Interviewer: The target is a ribonuclease HI family protein from Staphylococcaceae: MATVHIDAATRQNPHISVGAVIIKDETTHEFTSVFHHIDNNEAEWATLIFALEKSIELNIKQAIIYTDSQIVVDSIEKRFAKDPRFKQYLTTYVNYETKFDLLLVSFITREHNKHADHLAKTELYKYLNK

The starting binder is a nanobody: QVQLQESGGGLVQAGGSLRLSCAASGQTFSRLNMGWFRQAPGKEREFVALITWIGDITYYADSVQGRFTISRDNAETTVYLQMNSLKPEDTAVYYCAASRGFAGRYPENYDYWGQGTQVTVSS

Structure prediction before any mutation:
């Protein structure tokens, strides 16, 4: 069973987000990705999909993913998204879910997600000042 | 490390069809998210279609939904865009693009680009 923590940090002008993914199985893996032109809520979805891709690449078959995005958790529980942008992410999530034997997405408060939050903010700062 | 080359463009009458191909060379084609963009004269490059490397999940711009189909063949390292029911407003240079990470609808999220192929739809 792997635990996965995700978070995204977003800045306007320029409109850049960074998604951070921390996968703990037998070791700890850290990944980040830069997203252009997407808002905070879309960045949380994009980070989830990125986390699933990295988990699949690592051959992880059982995972719990923690996010502080209630919108993402609610959409997955309901299997529904109103916004067309999020419908596309949800469709991708449902497809990727079939690659796992067990996949759970659970809410976590920001106070219990500090590592992912810090990684996202640090990498965003580095990207903007390079 | 990845080179993309489009082909299959040309002149076609409205209502007709064309199939674009994008041959990829270099490493890891099977791990790339692939997209098609287009640019008409005097306009910005706009999103057309995307196909993911996991699950071959497709996304389309609203303007082409139901008329265009993106597909990929990992054995041939090629991505395709089947364009049906073509309209004069589909006239543009079509670009193949690839990303090792997030792709989405914005060209800034793609790492590799082809040189483009011209599609002209006459009325």

How does it sit?

Designer: All structures and outcomes here are computed, not measured. Numbering runs sequentially along each chain, without an antibody scheme. The nanobody's CDR2 lies against target helices, around E53, E57 and Q88 to Y96. In CDR3, F102 nestles among target F35, I38, A46 and Y89, while Y106, E108 and N109 meet target H36 and H37.

Interviewer: The first trial is W53→H/I57→M/G101→R. Binder W53 touches target E57, I57 touches target T92, N95 and Y96, and G101 has no lasting contact. Does binding rise?

Designer: Yes, predicted binding rises, making this the incumbent. H53 keeps E57, and M57 keeps only N95. R101 hydrogen-bonds to target S33 and the V34 backbone and lies against F35 and F50. Binder N33 and the F102 backbone gain hydrogen bonds to target E53. Arginine's reach plausibly helps, though no change is isolated.

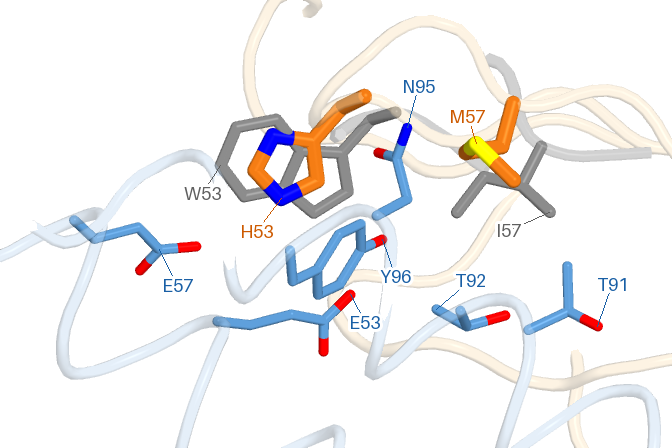
I57→M and W53→H near target E57 and N95, with old side chains gray, new ones orange and target residues blue. Throughout, dashed lines are the polar contacts of just the one model drawn; the text goes by what most predictions agree on, which may be fewer bonds.

Interviewer: Next is R105→W/Y106→H. R105 grazes target Q88; Y106 contacts target H37 and I38 and hydrogen-bonds to E42. True or false: binding changes very little.

Designer: True, as predicted, so the incumbent stays. W105 rests on Q88, while H106 retains I38 and the E42 bond. Histidine, another polar ring, may substitute adequately for tyrosine.

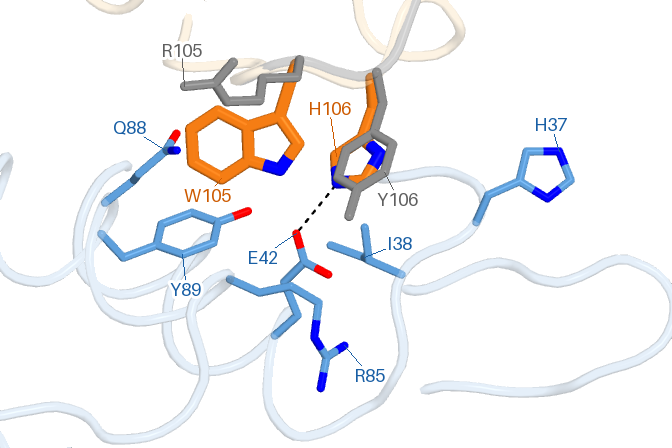
Y106→H and R105→W beside target I38, E42 and Q88.

Interviewer: Is binding impaired by H53→N/I54→V/R101→Y? H53 touches target E57, I54 sits among target E53, I56, Y96 and K99, and R101 bonds to the target's strand.

Designer: Yes, predicted binding is severely impaired, with no reliable placement. Valine may underfill its site, or tyrosine may fit poorly against the strand.

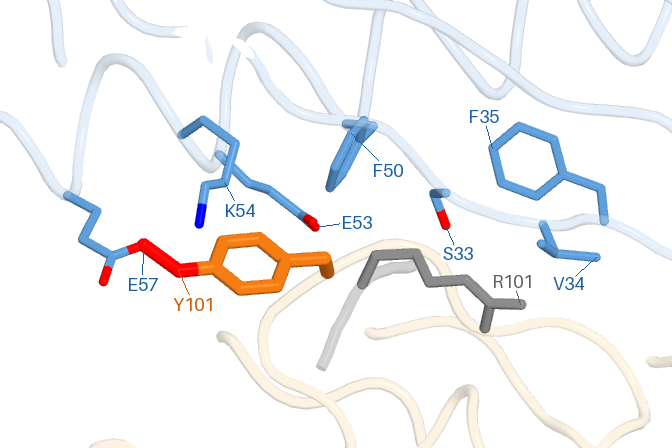
R101→Y near target S33, V34, F35 and F50.

Interviewer: N33 bonds to target E53, and Y106 to target E42. Does N33→R/Y106→K tighten or loosen the modelled complex?

Designer: It loosens it greatly, leaving the pose uncertain. Positive charges near glutamates sound attractive, but these long side chains may not suit the available space.

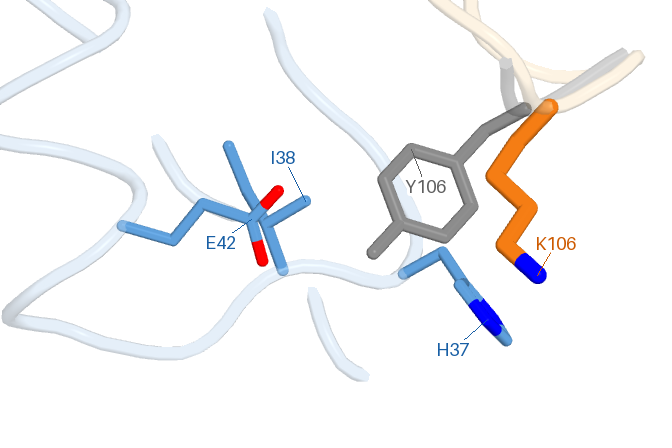
Y106→K laid onto the earlier pose, near target H37, I38 and E42.

Interviewer: Is R105→N/N109→T worth it? R105 skims target Q88, while N109 touches target F35 and H36 and bonds to the H36 backbone.

Designer: Probably not; binding is predicted to fall sharply, and no dependable pose emerges. Threonine may be too short to keep that backbone bond.

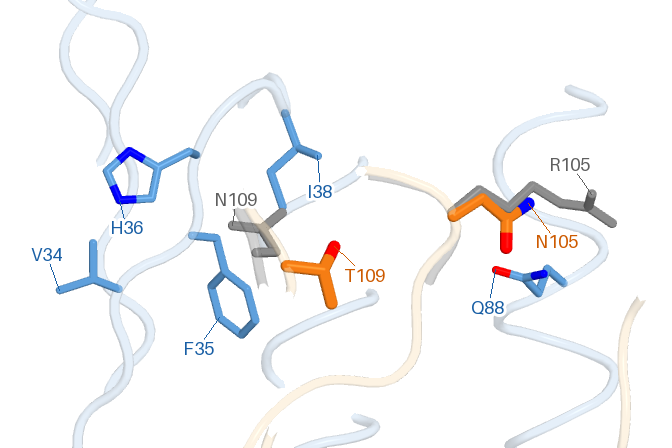
N109→T and R105→N laid onto the earlier pose, near target H36 and Q88.

Interviewer: Does H53→R/Y106→T hurt binding? H53 leans on target E57, and Y106 spans target H37, I38 and E42.

Designer: Yes, it hurts predicted binding. R53 forms salt bridges with target E53 and E57 but approaches the positively charged K54. T106 only brushes H36 and H37, and binder N33 loses its E53 bond. Those costs apparently outweigh the bridges.

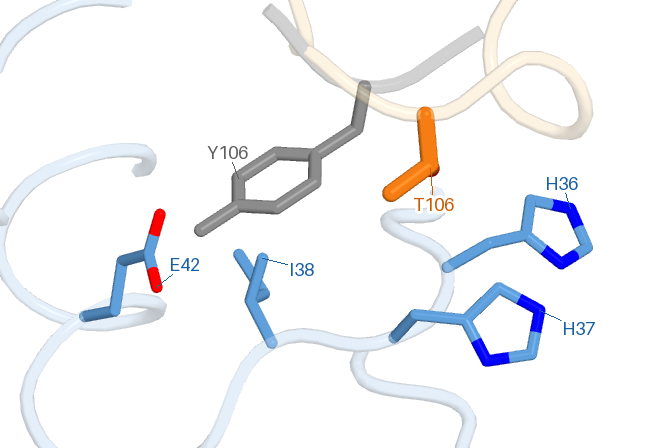
Y106→T beside target H36, H37, I38 and E42.

Interviewer: Take R101→L/R105→L. R101 engages target S33, V34, F35 and F50; R105 hardly reaches target Q88. Does binding rise?

Designer: No, the prediction stays about flat, and the incumbent stands. L101 keeps only F50, while L105 rests against Q88 and bonds to it through its backbone. Gains may offset losses, so arginine's strand bonds look replaceable.

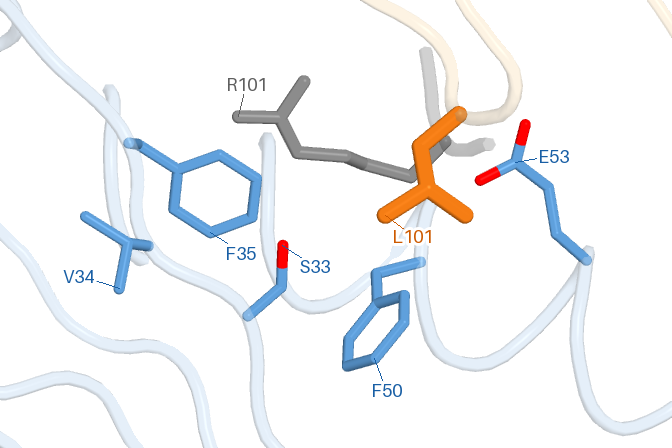
R101→L near target S33, V34, F35 and F50.

Interviewer: I54 fits between target I56 and Y96, and N109 holds the target H36 backbone. True or false: I54→L/N109→Y changes binding very little.

Designer: False; predicted binding deteriorates badly, with no trustworthy pose. Leucine branches differently from isoleucine, and tyrosine is much bulkier than asparagine, so either could disturb the fit.

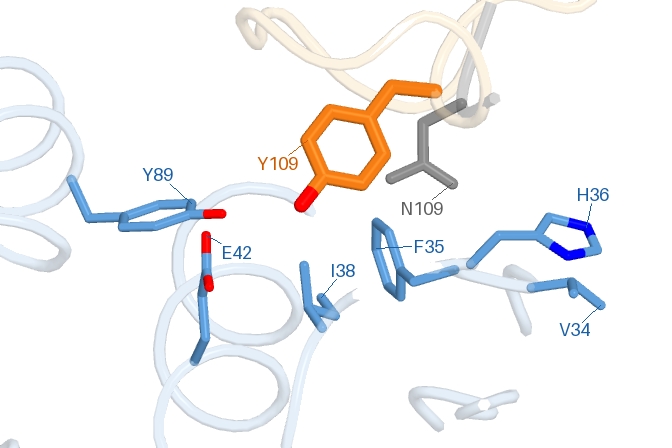
N109→Y laid onto the earlier pose, near target F35, H36 and I38.

Interviewer: Is binding impaired by H53→D/Y106→I? H53 contacts target E57, and Y106 bonds to target E42.

Designer: Yes, heavily in the prediction, which cannot place the nanobody confidently. Aspartate would face an acidic patch, and isoleucine's side chain cannot hydrogen-bond.

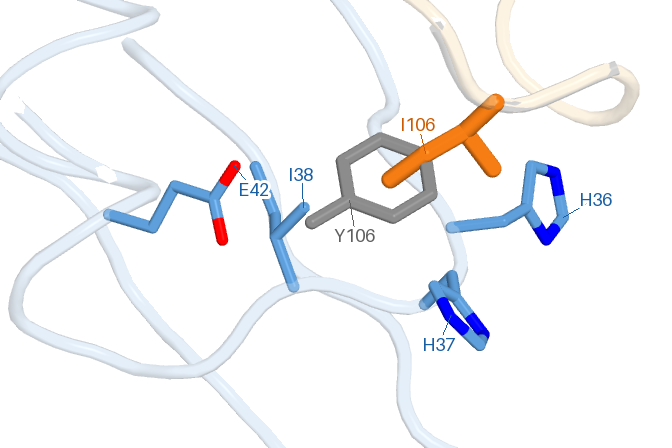
Y106→I laid onto the earlier pose, near target H37, I38 and E42.

Interviewer: Binder R31 just reaches target E57, and G55 grazes target N95 and K99. Does R31→M/G55→A tighten or loosen the modelled complex?

Designer: It tightens it, and becomes the incumbent. M31 settles against E57, while A55 still only grazes its neighbours. Alanine might stiffen the loop, but the contacts explain little.

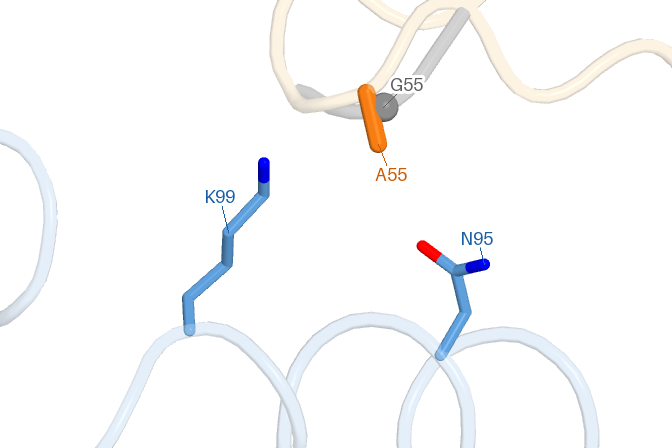
G55→A near target N95 and K99.

Interviewer: Is H53→R/Y59→A/Y106→P worth it? H53 now hydrogen-bonds to target E57, Y59 touches target T91 and bonds to T92, and Y106 bonds to target E42.

Designer: Probably not; a steep drop in binding is predicted. R53 makes a salt bridge with E57, but A59 contacts only Q88, and P106 scarcely meets H36 and I38. Removing both tyrosines probably sacrifices too much surface.

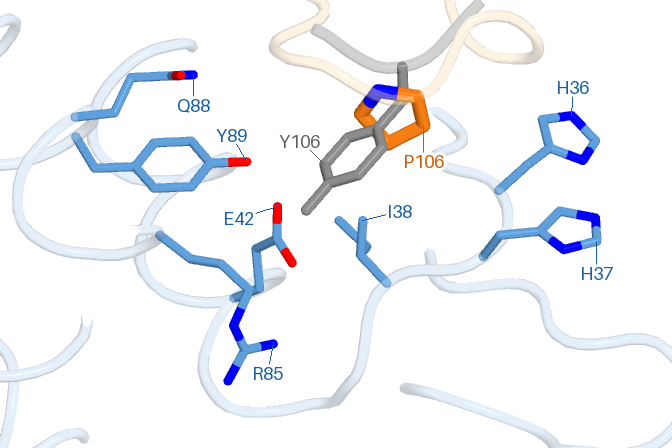
Y106→P near target H36, H37, I38 and E42.

Interviewer: Does H53→N/R105→T hurt binding? H53 bonds to target E57, while R105 only brushes target Q88.

Designer: No, it helps predicted binding, and this is the new incumbent. N53 lightly touches target E53 and Y96. T105 sits against Q88, bonding through both side chain and backbone, which may outweigh binder Y59 losing its bonds to target T92. Since N53 is tolerated here, its earlier partners, V54 and Y101, look more suspect.

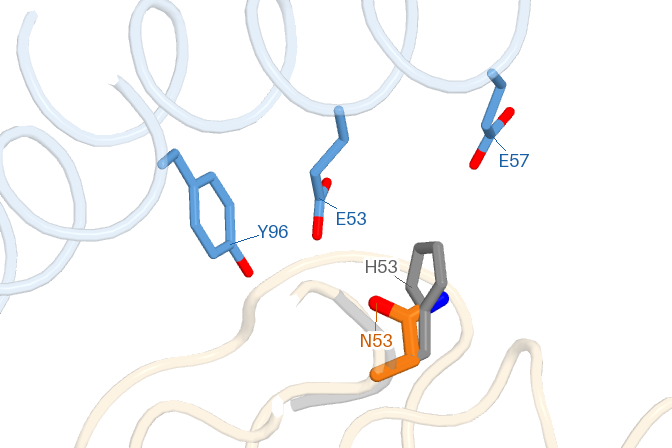
H53→N near target E53, E57 and Y96.

Interviewer: N53→W/R101→G restores two starting residues. N53 skims target E53 and Y96; R101 reaches target S33, V34, F35 and F50. Does binding rise?

Designer: No, predicted binding falls a long way. W53 lies against target I56 and E57, but G101 barely meets F50 and E53. Given the leucine result, position 101 may need a side chain that covers F50.

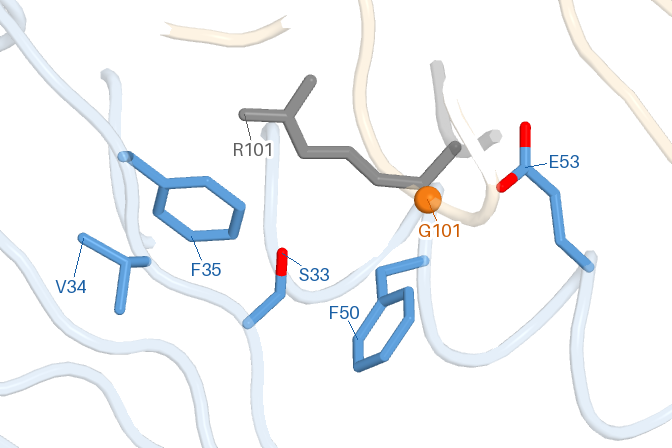
R101→G near target S33, V34, F35 and F50.

Interviewer: F102 sits among target I49, Y89 and T92, and Y106 bonds to target E42. True or false: F102→A/Y106→H changes binding very little.

Designer: False; predicted binding deteriorates drastically, without a credible pose. H106 was tolerated earlier, so emptying F102's largely hydrophobic site is the likelier cause.

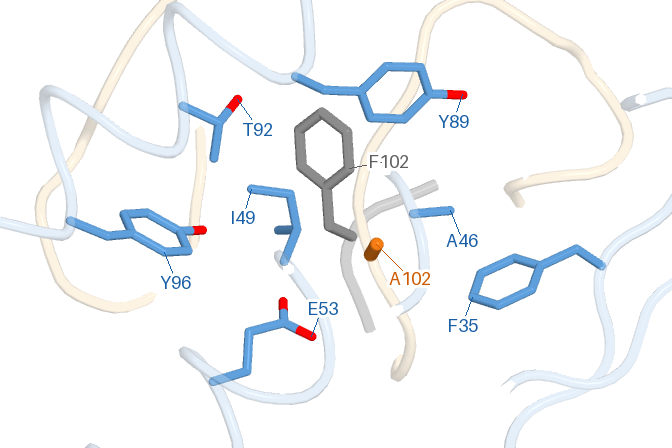
F102→A laid onto the earlier pose, near target I49, Y89 and T92.

Interviewer: Is binding impaired by N33→K/F102→L? N33 and the F102 backbone both bond to target E53, and the ring touches target I49, Y89 and T92.

Designer: Yes, the predicted loss is large and the placement uncertain. Lysine may be too long, as arginine may have been, or leucine may not replace the flat ring.

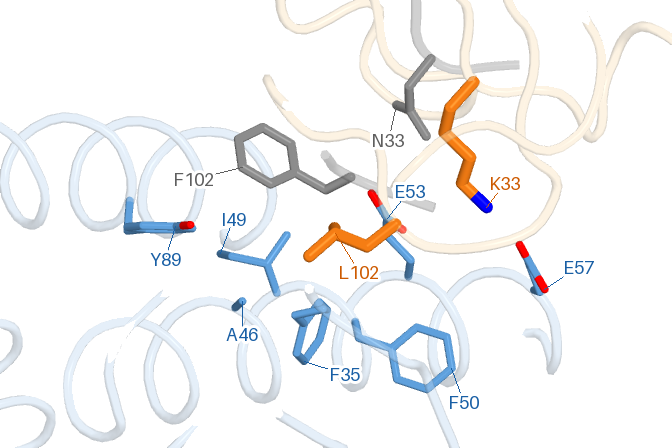
F102→L and N33→K near target I49, E53 and Y89.

Interviewer: I54 contacts target E53, I56, Y96 and K99, and N109 bonds to the target H36 backbone. Does I54→W/N109→T tighten or loosen the modelled complex?

Designer: It loosens it markedly, with no settled pose. Tryptophan may crowd the helices, though T109 also appeared in an earlier setback.

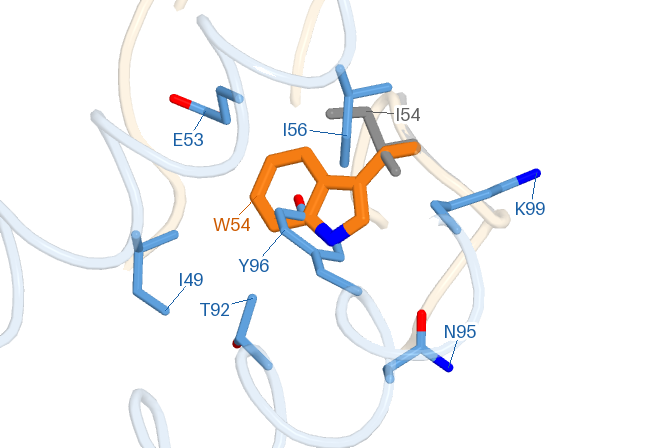
I54→W laid onto the earlier pose, near target I56, Y96 and K99.

Interviewer: Is F102→W/G104→L worth it? F102 touches target I49, Y89 and T92, and G104 grazes target Q88.

Designer: Probably not; binding is predicted to drop substantially. W102 contacts target A46, I49 and T92 and bonds to E53, but loses Y89. L104 finds no steady partner, and binder N33 loses its E53 bond. The larger ring, or losing glycine's flexibility, may distort the loop.

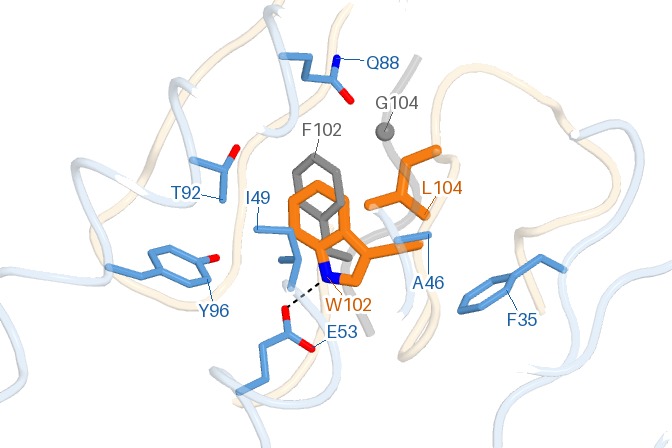
F102→W and G104→L near target A46, I49, E53 and Q88.

Interviewer: Which design comes out best?

Designer: The incumbent carrying R31→M/W53→N/G55→A/I57→M/G101→R/R105→T, with a confidently modelled interface and far better predicted binding than the start: QVQLQESGGGLVQAGGSLRLSCAASGQTFSMLNMGWFRQAPGKEREFVALITNIADMTYYADSVQGRFTISRDNAETTVYLQMNSLKPEDTAVYYCAASRRFAGTYPENYDYWGQGTQVTVSS

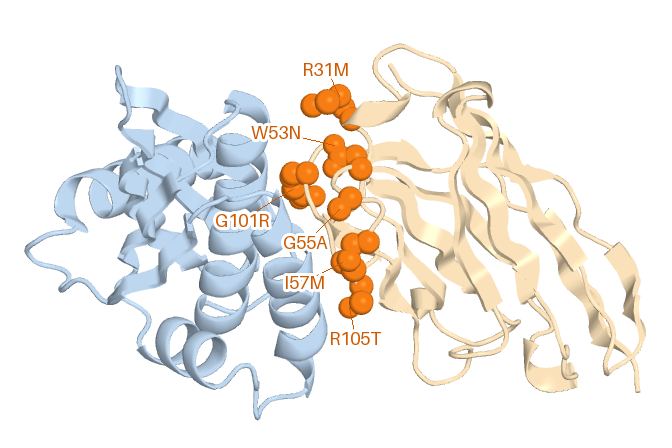
The final complex, with the target pale blue, the binder pale orange and side chains that differ from the start as orange spheres.

Interviewer: What does this target want from a binder?

Designer: The predictions favor keeping binder F102 against target I49 and Y89, and I54 between target I56 and Y96. Binder 101 suits a side chain covering target F50, with arginine also bonding to the strand. Binder 106 suits a polar ring reaching target E42, and Y59 supplies surface along the helix around target T91. Compact polar residues complete the fit: N33 for target E53, T105 for Q88 and N109 for the H36 backbone, although 105 tolerates variety.

Since changes always came in groups, the cautions are inferences. The predictions discourage reshaping 54, 102 or 109, stripping 101 to glycine, removing the ring at 106, and placing charges at 33 or 53, even positive ones facing the target's glutamates.